# Designing a nanobody against ribosomal protein bL27

The target is bL27, a protein of the large subunit of the bacterial ribosome. The site is a patch of short strands and neighbouring loops that offers exposed backbone, nonpolar surfaces and several charged side chains.

Target sequence: MATKKGGGTSGNGRKSNPKYLGNKKSDGERVKPGNIIVRQKGSKILSGEGTGMGKDFTIYAVEEGFVSFKSNVYNGKKSVLIKKRDL

Starting nanobody: DVQLQESGGGLVQAGGSLRLSCAASGSILSLNIVGWWRQAPGKEREFVARIDGDGSIYLADSVKGRFTISIDSAENTLALQMNRLKPEDTAVYYCFAFDGPLYWGQGTQVTVSS

Here is the predicted structure of the unmutated complex.
């Protein structure tokens, strides 16, 4: 395998799509079913209520509402869930 | 692109049962999340059931105990078994899949008569 040829818009890595990873929605942002919230390579962020995780670890909204990221103090992992109201 | 085709809709009397199937253009097991939504006349689409990537099953409260969602890997289909049907279950039922973007089928009409 050749060394990485370039670092542009990931033209060389476009087939693997690694550059589209990350949080696609912010805490408190309104979402609708089908919106992608997180793209990740593993389950670094866990799926909570109102969200679902696919085989590729993408987390998306399955309910309308507001994104809420929570940190689990027990093991330090983050979860994302959908709140129905911002109260 | 994923193509989804629903079948099995129709007219059924209240209390009856109906089984919906959804075929995918590729392997159904390779899809990120698969499930069913429905839309009754004059209402917004409503979640019915889904299977997440780890195999976990989620059902809407309105159908728990009556509907069952499953994948038949031998037939490469997603199924929705609907029992003890009520007139309120009358809707167009849509198969959906997430595989990157969200994909929908064309829908199949389910009509529950009293």
């Amino acid at each position: 395998m050749a060394t990485k040829k370039g670092g542009g818009t990931s033209g060389n890595g476009r087939k693997s799509n690694p550059k589209y990873l990350g949080n696609k929605k912010s805490d408190g942002e309104r979402v609708k079913p089908g919106n992608i919230i997180v793209r990740q390579k593993g389950s670094k962020i866990l799926s909570g209520e109102g969200t679902g995780m696919g085989k590729d670890f993408t987390i998306y909204a399955v309910e309308e509402g507001f994104v809420s990221f929570k940190s689990n103090v027990y093991n330090g992992k983050k979860s994302v869930l959908i709140k129905k109201r911002d109260l | 692109d994923v193509q989804l085709q629903e079948s099995g809709g129709g007219l059924v009397q209240a209390g009856g049962s109906l089984r919906l199937s959804c075929a995918a253009s590729g392997s159904i097991l390779s899809l990120n999340i698969v499930g069913w939504w429905r839309q009754a006349p004059g209402k917004e689409r409503e979640f019915v059931a889904r299977i997440d990537g780890d195999g976990s099953i989620y059902l809407a409260d309105s159908v728990k105990g009556r509907f069952t969602i499953s994948i038949d890997s031998a037939e490469n289909t997603l199924a929705l078994q609907m029992n003890r049907l009520k007139p309120e279950d009358t809707a167009v039922y849509y198969c959906f899949a997430f595989d990157g973007p969200l994909y929908w089928g064309q829908g199949t009409q389910v009509t529950v008569s009293s």

All structures and outcomes here come from computation, and none has been measured. Residues are numbered sequentially along each chain, not by an antibody scheme. Each variant is built from and compared with the baseline, the best design so far.

## The target's strands and the loops beside them

In CDR2, the binder's Arg50 hydrogen-bonds to the backbone of target Thr51 and rests against target Val62, while its Gly53 makes a backbone-to-backbone hydrogen bond with target Met53. Does R50S/G53P improve or worsen predicted binding?

It worsens it, and no reliable pose emerges. Serine lacks arginine's reach, and proline has no backbone NH to donate, so either replacement could be responsible.

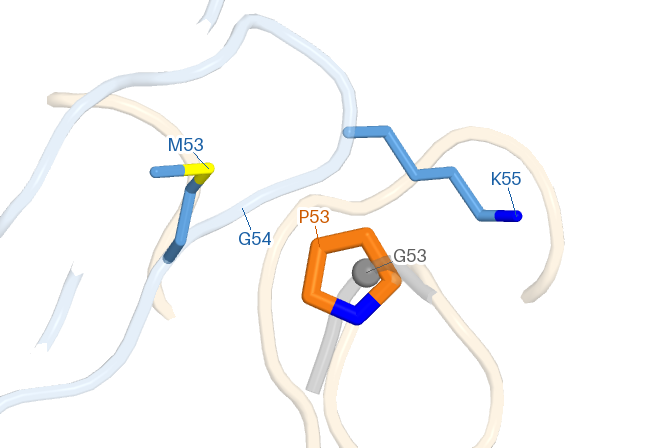
G53P, laid onto the baseline's pose near target Met53, Gly54 and Lys55, with the old side chain gray, the new one orange and target residues blue. These views use one predicted model apiece and draw its polar contacts as dashes; the text follows the consensus of the predictions, so the two can differ.

The binder's Phe98, in CDR3, lies against target Gly34 and Tyr60. Does the F98L variant hold the target more tightly?

Seemingly not; its predicted grip loosens and its placement becomes uncertain. Leucine is still hydrophobic, but probably cannot cover this surface as a flat ring does.

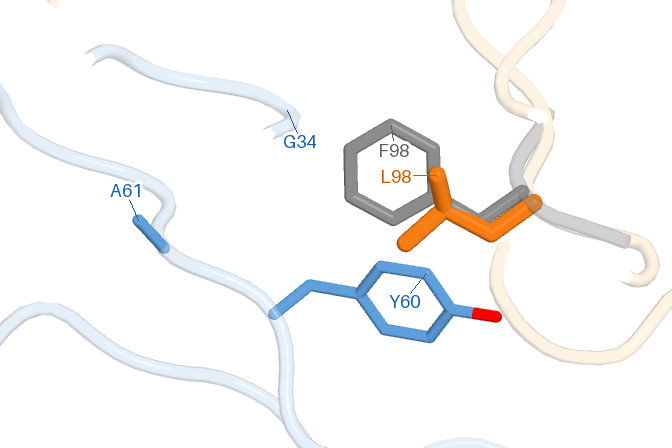
F98L beside target Gly34, Tyr60 and Ala61.

In CDR1, the binder's Leu29 has a backbone hydrogen bond with target Lys55, and its Ile33 nestles against target Gly52, Met53, Gly54 and Tyr60. Where does L29D/I33V stand relative to the baseline?

Far behind in predicted binding, with no dependable pose. Valine is one carbon shorter than isoleucine and may leave a gap over the strand, though the aspartate's share cannot be separated here.

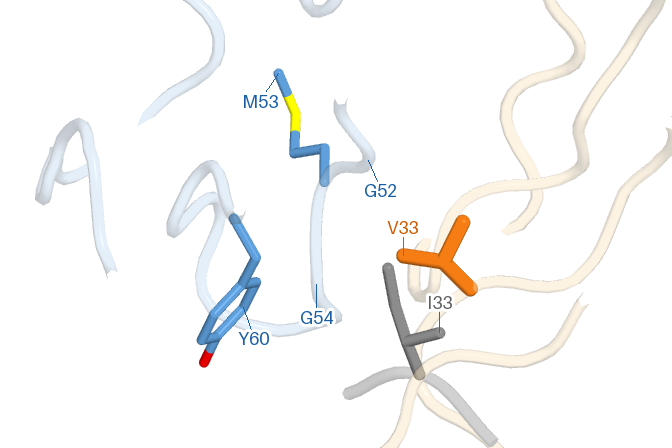
I33V against target Gly52, Met53, Gly54 and Tyr60.

G53Q adds a side chain to the binder glycine that pairs with the backbone of target Met53. Is binding expected to improve or worsen?

It worsens sharply, and the model cannot settle on a complex. Glycine lets backbones approach closely and adopts angles that other residues resist; glutamine may spoil either property.

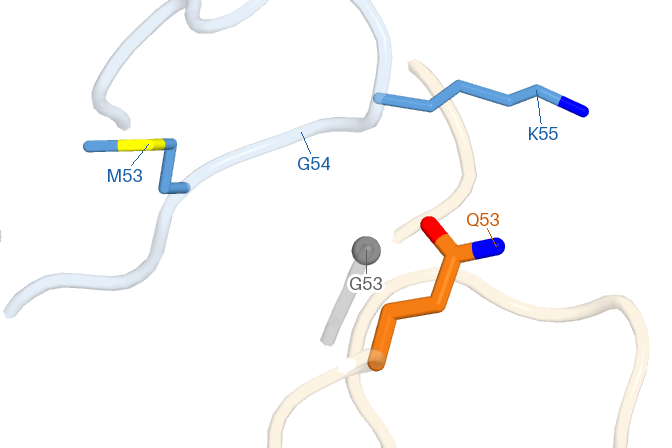
G53Q near target Met53, Gly54 and Lys55.

## CDR3 and the surface from target Pro33 to Arg39

The binder's Gly100 only grazes target Ile36 and Arg39. Does G100F give a tighter hold?

Seemingly not; the predicted grip is much looser, with no trustworthy pose. A rigid, nonpolar ring may be hard to accommodate beside the charged arginine.

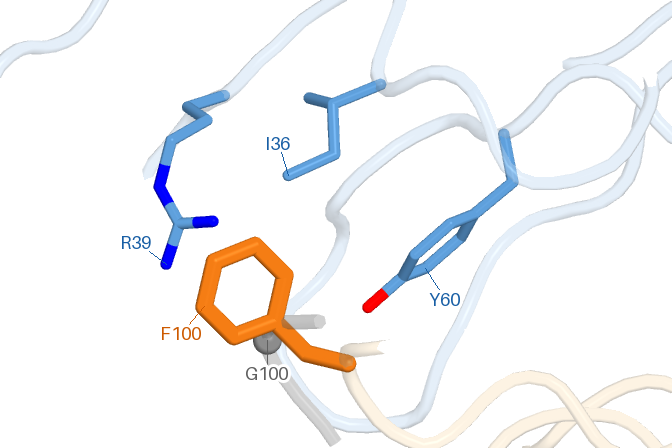
G100F near target Ile36, Arg39 and Tyr60.

G100E puts a glutamate at that same lightly engaged binder position, next to target Ile36 and Arg39. Where does this variant stand?

Ahead of the baseline in predicted binding. The binder's Glu100 forms a salt bridge with target Arg39, suggesting that there is room for a side chain if it is flexible and complements the charge. G100E is carried into the new baseline.

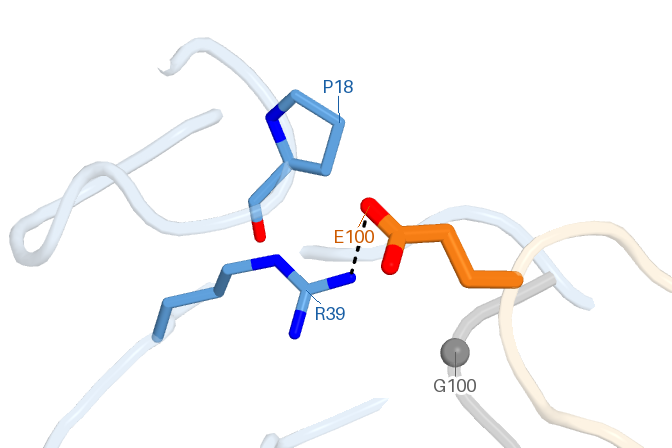
G100E with target Pro18 and Arg39.

In this baseline, the binder's Phe98 touches target Pro33 and Val62 as well as Gly34 and Tyr60. Does F98L now improve or worsen modelled binding?

It worsens it greatly, leaving the docking unresolved. The new salt bridge apparently cannot make up for the missing ring.

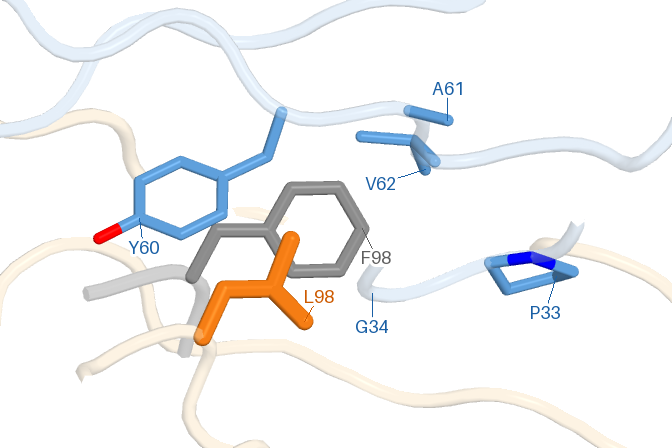
F98L among target Pro33, Gly34, Tyr60, Ala61 and Val62.

F98I/E100G changes the binder ring that spans this patch and removes the binder's salt bridge to target Arg39. Does the variant hold on more tightly?

Seemingly not; its predicted grip weakens a great deal, and no convincing pose remains. Reversing G100E presumably costs something, and branched isoleucine may imitate a ring poorly, but their shares are unknown.

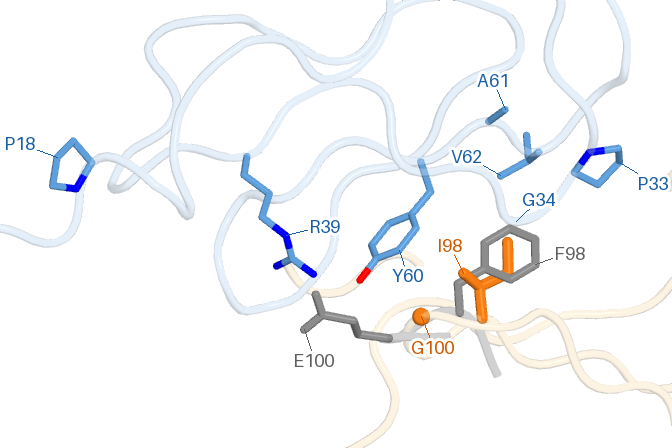
F98I/E100G with target Pro33, Gly34, Arg39, Tyr60 and Val62.

## Along the target strand from Thr51 to Gly54

The binder's Asp52, in CDR2, makes only slight contact with target Gly52 and Met53. Where does D52L stand against the baseline?

Far behind, by prediction, and without a secure placement. So light a contact does not explain the loss. Aspartate often steadies turns through hydrogen bonds, which leucine's side chain cannot make.

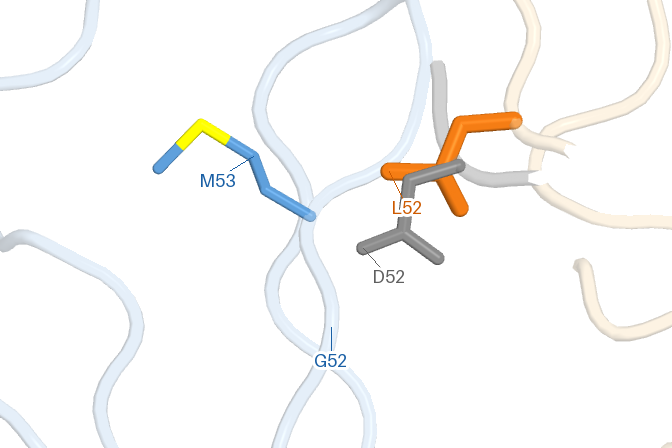
D52L, overlaid on the baseline's pose, beside target Gly52 and Met53.

D52V puts a smaller, branched hydrophobe in place of the same binder aspartate at the edge of target Gly52 and Met53. Is predicted binding better or worse?

Much worse, again with an uncertain pose. That two sizes of hydrophobe both do poorly suggests that polarity matters here, perhaps for the shape of CDR2.

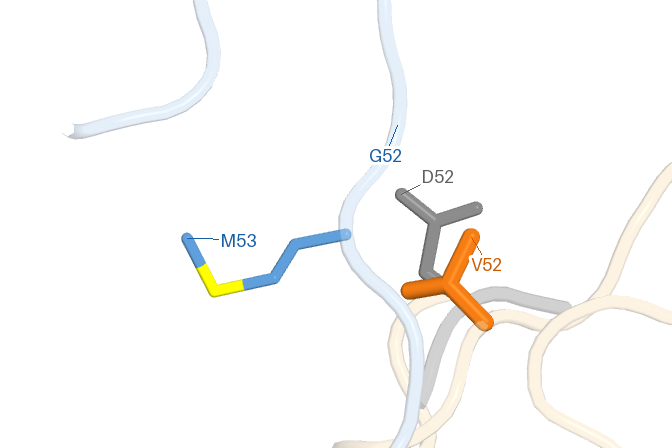
D52V, overlaid on the baseline's pose, beside target Gly52 and Met53.

I33V/G53A shortens the binder side chain lying on target Gly52, Met53 and Tyr60, and adds a methyl group where the binder's backbone pairs with target Met53. Does it grip more tightly?

Seemingly not; the modelled grip is far weaker and the complex is poorly defined. Both replacements are small, which hints at a very close fit, though neither is tested alone.

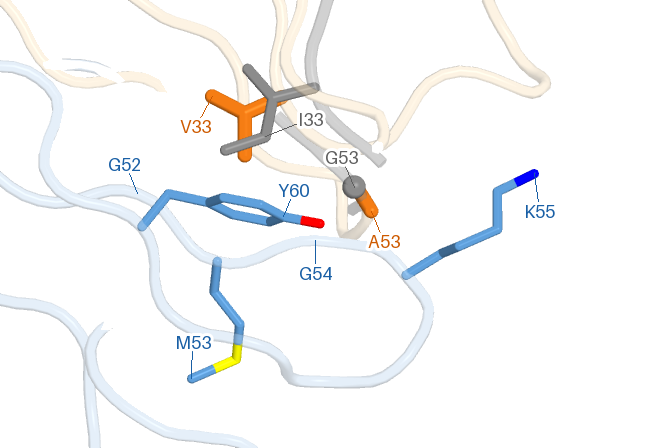
I33V/G53A along target Gly52, Met53, Gly54, Lys55 and Tyr60.

## Around target Tyr60, Val62 and Lys55

F98E puts an acid in place of the binder ring covering target Pro33, Gly34, Tyr60 and Val62. Where does this variant stand?

Far behind the baseline in predicted binding, with no credible pose. Glutamate probably loses the ring's packing and brings a charge onto a largely nonpolar patch with no partner for it.

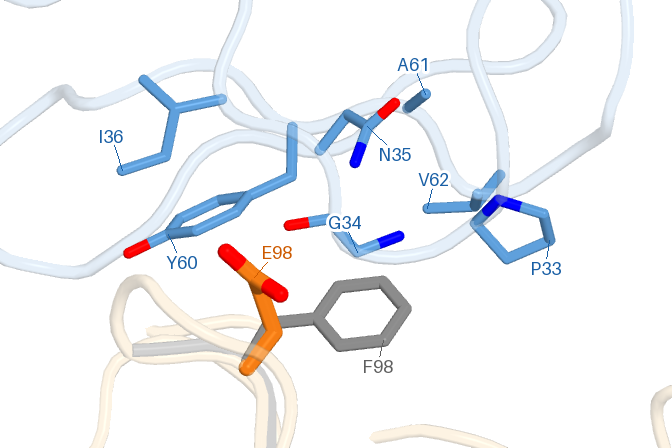
F98E, superposed on the baseline's pose, near target Pro33, Gly34, Ile36, Tyr60 and Val62.

The binder's Arg50 leans on target Val62 in the current baseline. Does R50L improve or worsen predicted binding?

It worsens it considerably, and the model finds no firm placement. Leucine might seem a natural partner for valine, but arginine's length or polar tip, which reaches the backbone of target Thr51 in the starting design, appears to matter.

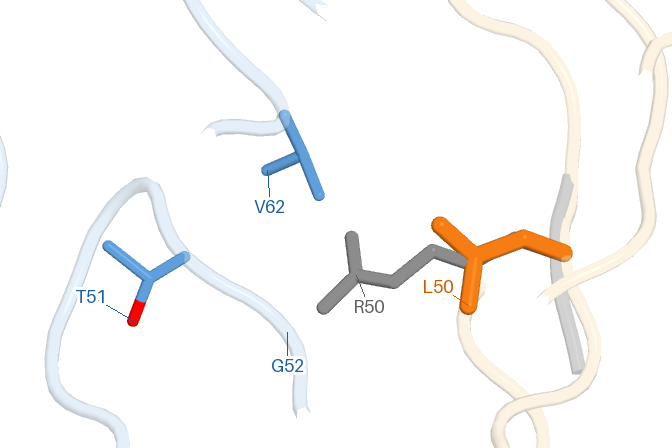
R50L, superposed on the baseline's pose, near target Thr51, Gly52 and Val62.

L29Q/D99L changes the binder's Leu29, with its backbone hydrogen bond to target Lys55, and its Asp99, which just brushes target Tyr60. Is the hold any tighter?

Seemingly not; it is predicted to be much looser, and the pose is unreliable. The contacts offer little explanation, since glutamine could keep a backbone bond. Losing the aspartate may disturb CDR3, but that is untested on its own.

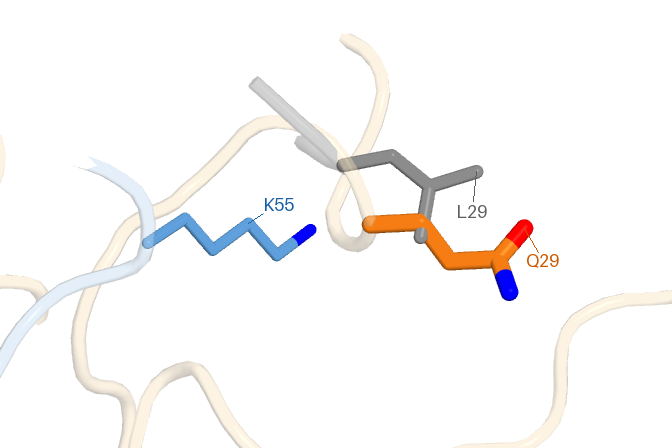
L29Q beside target Lys55.

L29Y/F98Y places tyrosines at the binder position bonded to target Lys55 and at the one covering target Pro33, Gly34, Tyr60 and Val62. Where does it stand?

Far behind the baseline in the prediction, with no well-defined complex. The added hydroxyl at binder position 98 may not fit the patch, or the ring at position 29 may crowd CDR1.

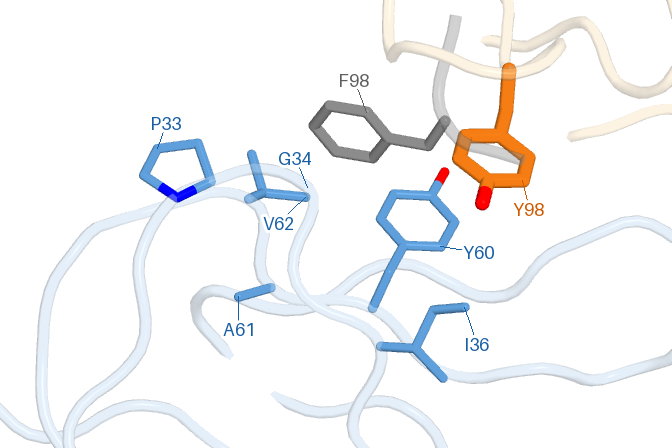
F98Y among target Pro33, Gly34, Ile36, Tyr60 and Val62.

## The binder's loop edges and framework face

L29D/L102V replaces the binder's Leu29, linked through the backbone to target Lys55, and its Leu102, a CDR3 residue that skims target Pro33. Does predicted binding improve or worsen?

It improves, and both replacements join the baseline. The binder's Asp29 keeps the backbone hydrogen bond, and its Val102 sits against target Gly34. An acid near lysine may be favorable, although no salt bridge appears, and neither replacement can take sole credit. Since Asp29 is tolerated here, I33V becomes the likelier cause of the earlier L29D/I33V loss.

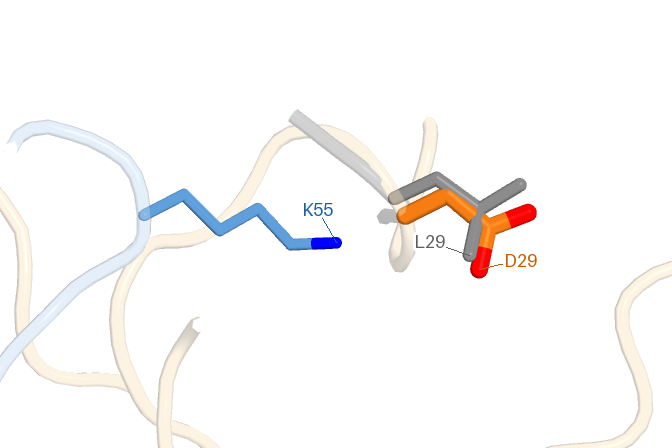
L29D beside target Lys55.

The binder's Leu31, in CDR1, is in faint contact with target Lys55, and its Gly53 still pairs with the backbone of target Met53. Does L31N/G53S hold on more tightly?

Seemingly not; the predicted grip loosens drastically and the docking is in doubt. Every variant that replaces the binder's Gly53 loses ground, so serine is the stronger suspect, although asparagine may contribute.

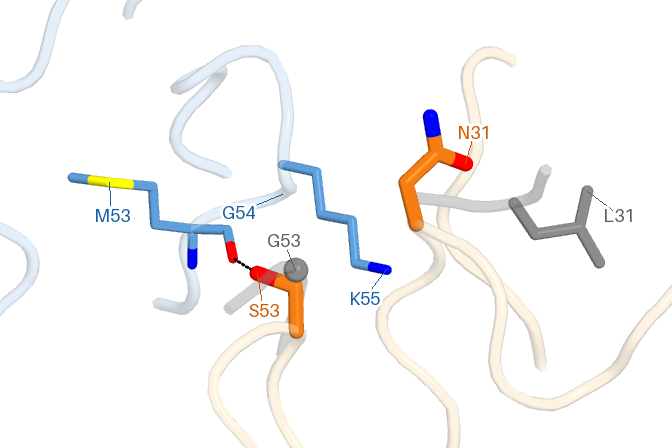
L31N/G53S near target Met53, Gly54 and Lys55.

The binder's Phe96, at the base of CDR3, has no consistent contact with the target. Where does F96A stand relative to the baseline?

Far ahead in predicted binding, and it is kept. The binder's Ala96 makes no lasting contact either, but its framework gains some: Trp37 hydrogen-bonds to the backbone of target Val62, and Trp104 settles on target Pro33. Removing the bulky ring probably lets this face sit closer. The gain comes even though the binder's Glu44 now lies near the like-charged target Glu64.

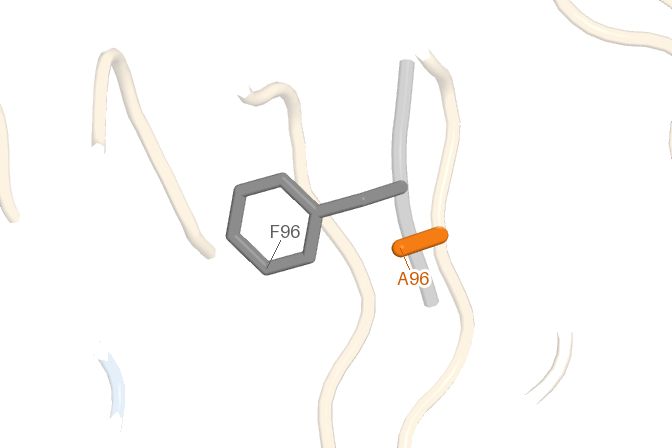
F96A, with no target residue close enough to be drawn.

## What this target asks of a binder

The best design carries L29D/F96A/G100E/L102V. It is predicted to bind far better than the starting nanobody, with a confidently modelled interface.

Final sequence: DVQLQESGGGLVQAGGSLRLSCAASGSIDSLNIVGWWRQAPGKEREFVARIDGDGSIYLADSVKGRFTISIDSAENTLALQMNRLKPEDTAVYYCAAFDEPVYWGQGTQVTVSS

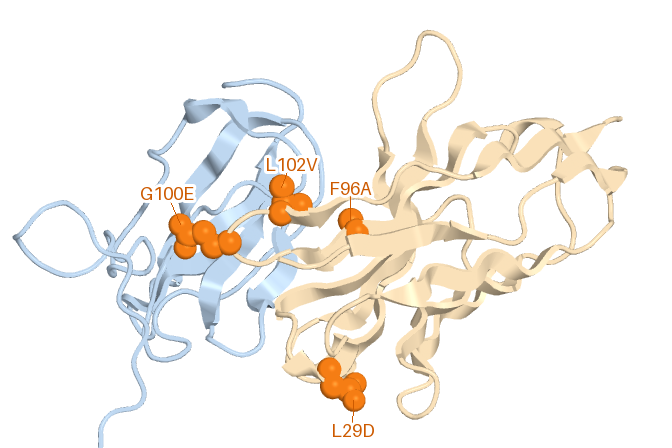
The whole final complex, with the target pale blue, the binder pale orange and side chains that differ from the start as orange spheres.

The predictions favor a close fit along the target strand from Thr51 to Gly54. On the binder, that means glycine at 53 for backbone pairing, arginine at 50, aspartate at 52 and probably isoleucine at 33. The binder's Asn32, never varied, adds hydrogen bonds to target Lys55, Asp56 and Tyr60.

Over target Pro33, Gly34, Tyr60 and Val62, they favor phenylalanine at binder position 98, supported by the binder's Trp37 and Trp104. A small residue at binder position 96 seems to let those tryptophans engage. Glutamate suits binder position 100, opposite target Arg39, while the binder's Asp29 and Val102 are favored as a pair.

The predictions argue against giving binder position 53 a side chain, putting aliphatic hydrophobes at 50 or 52, placing an aliphatic or acidic residue at 98, or having phenylalanine at 96 or 100. They also caution against judging a position by its contacts alone, since residues that hardly meet the target can still strongly affect modelled binding.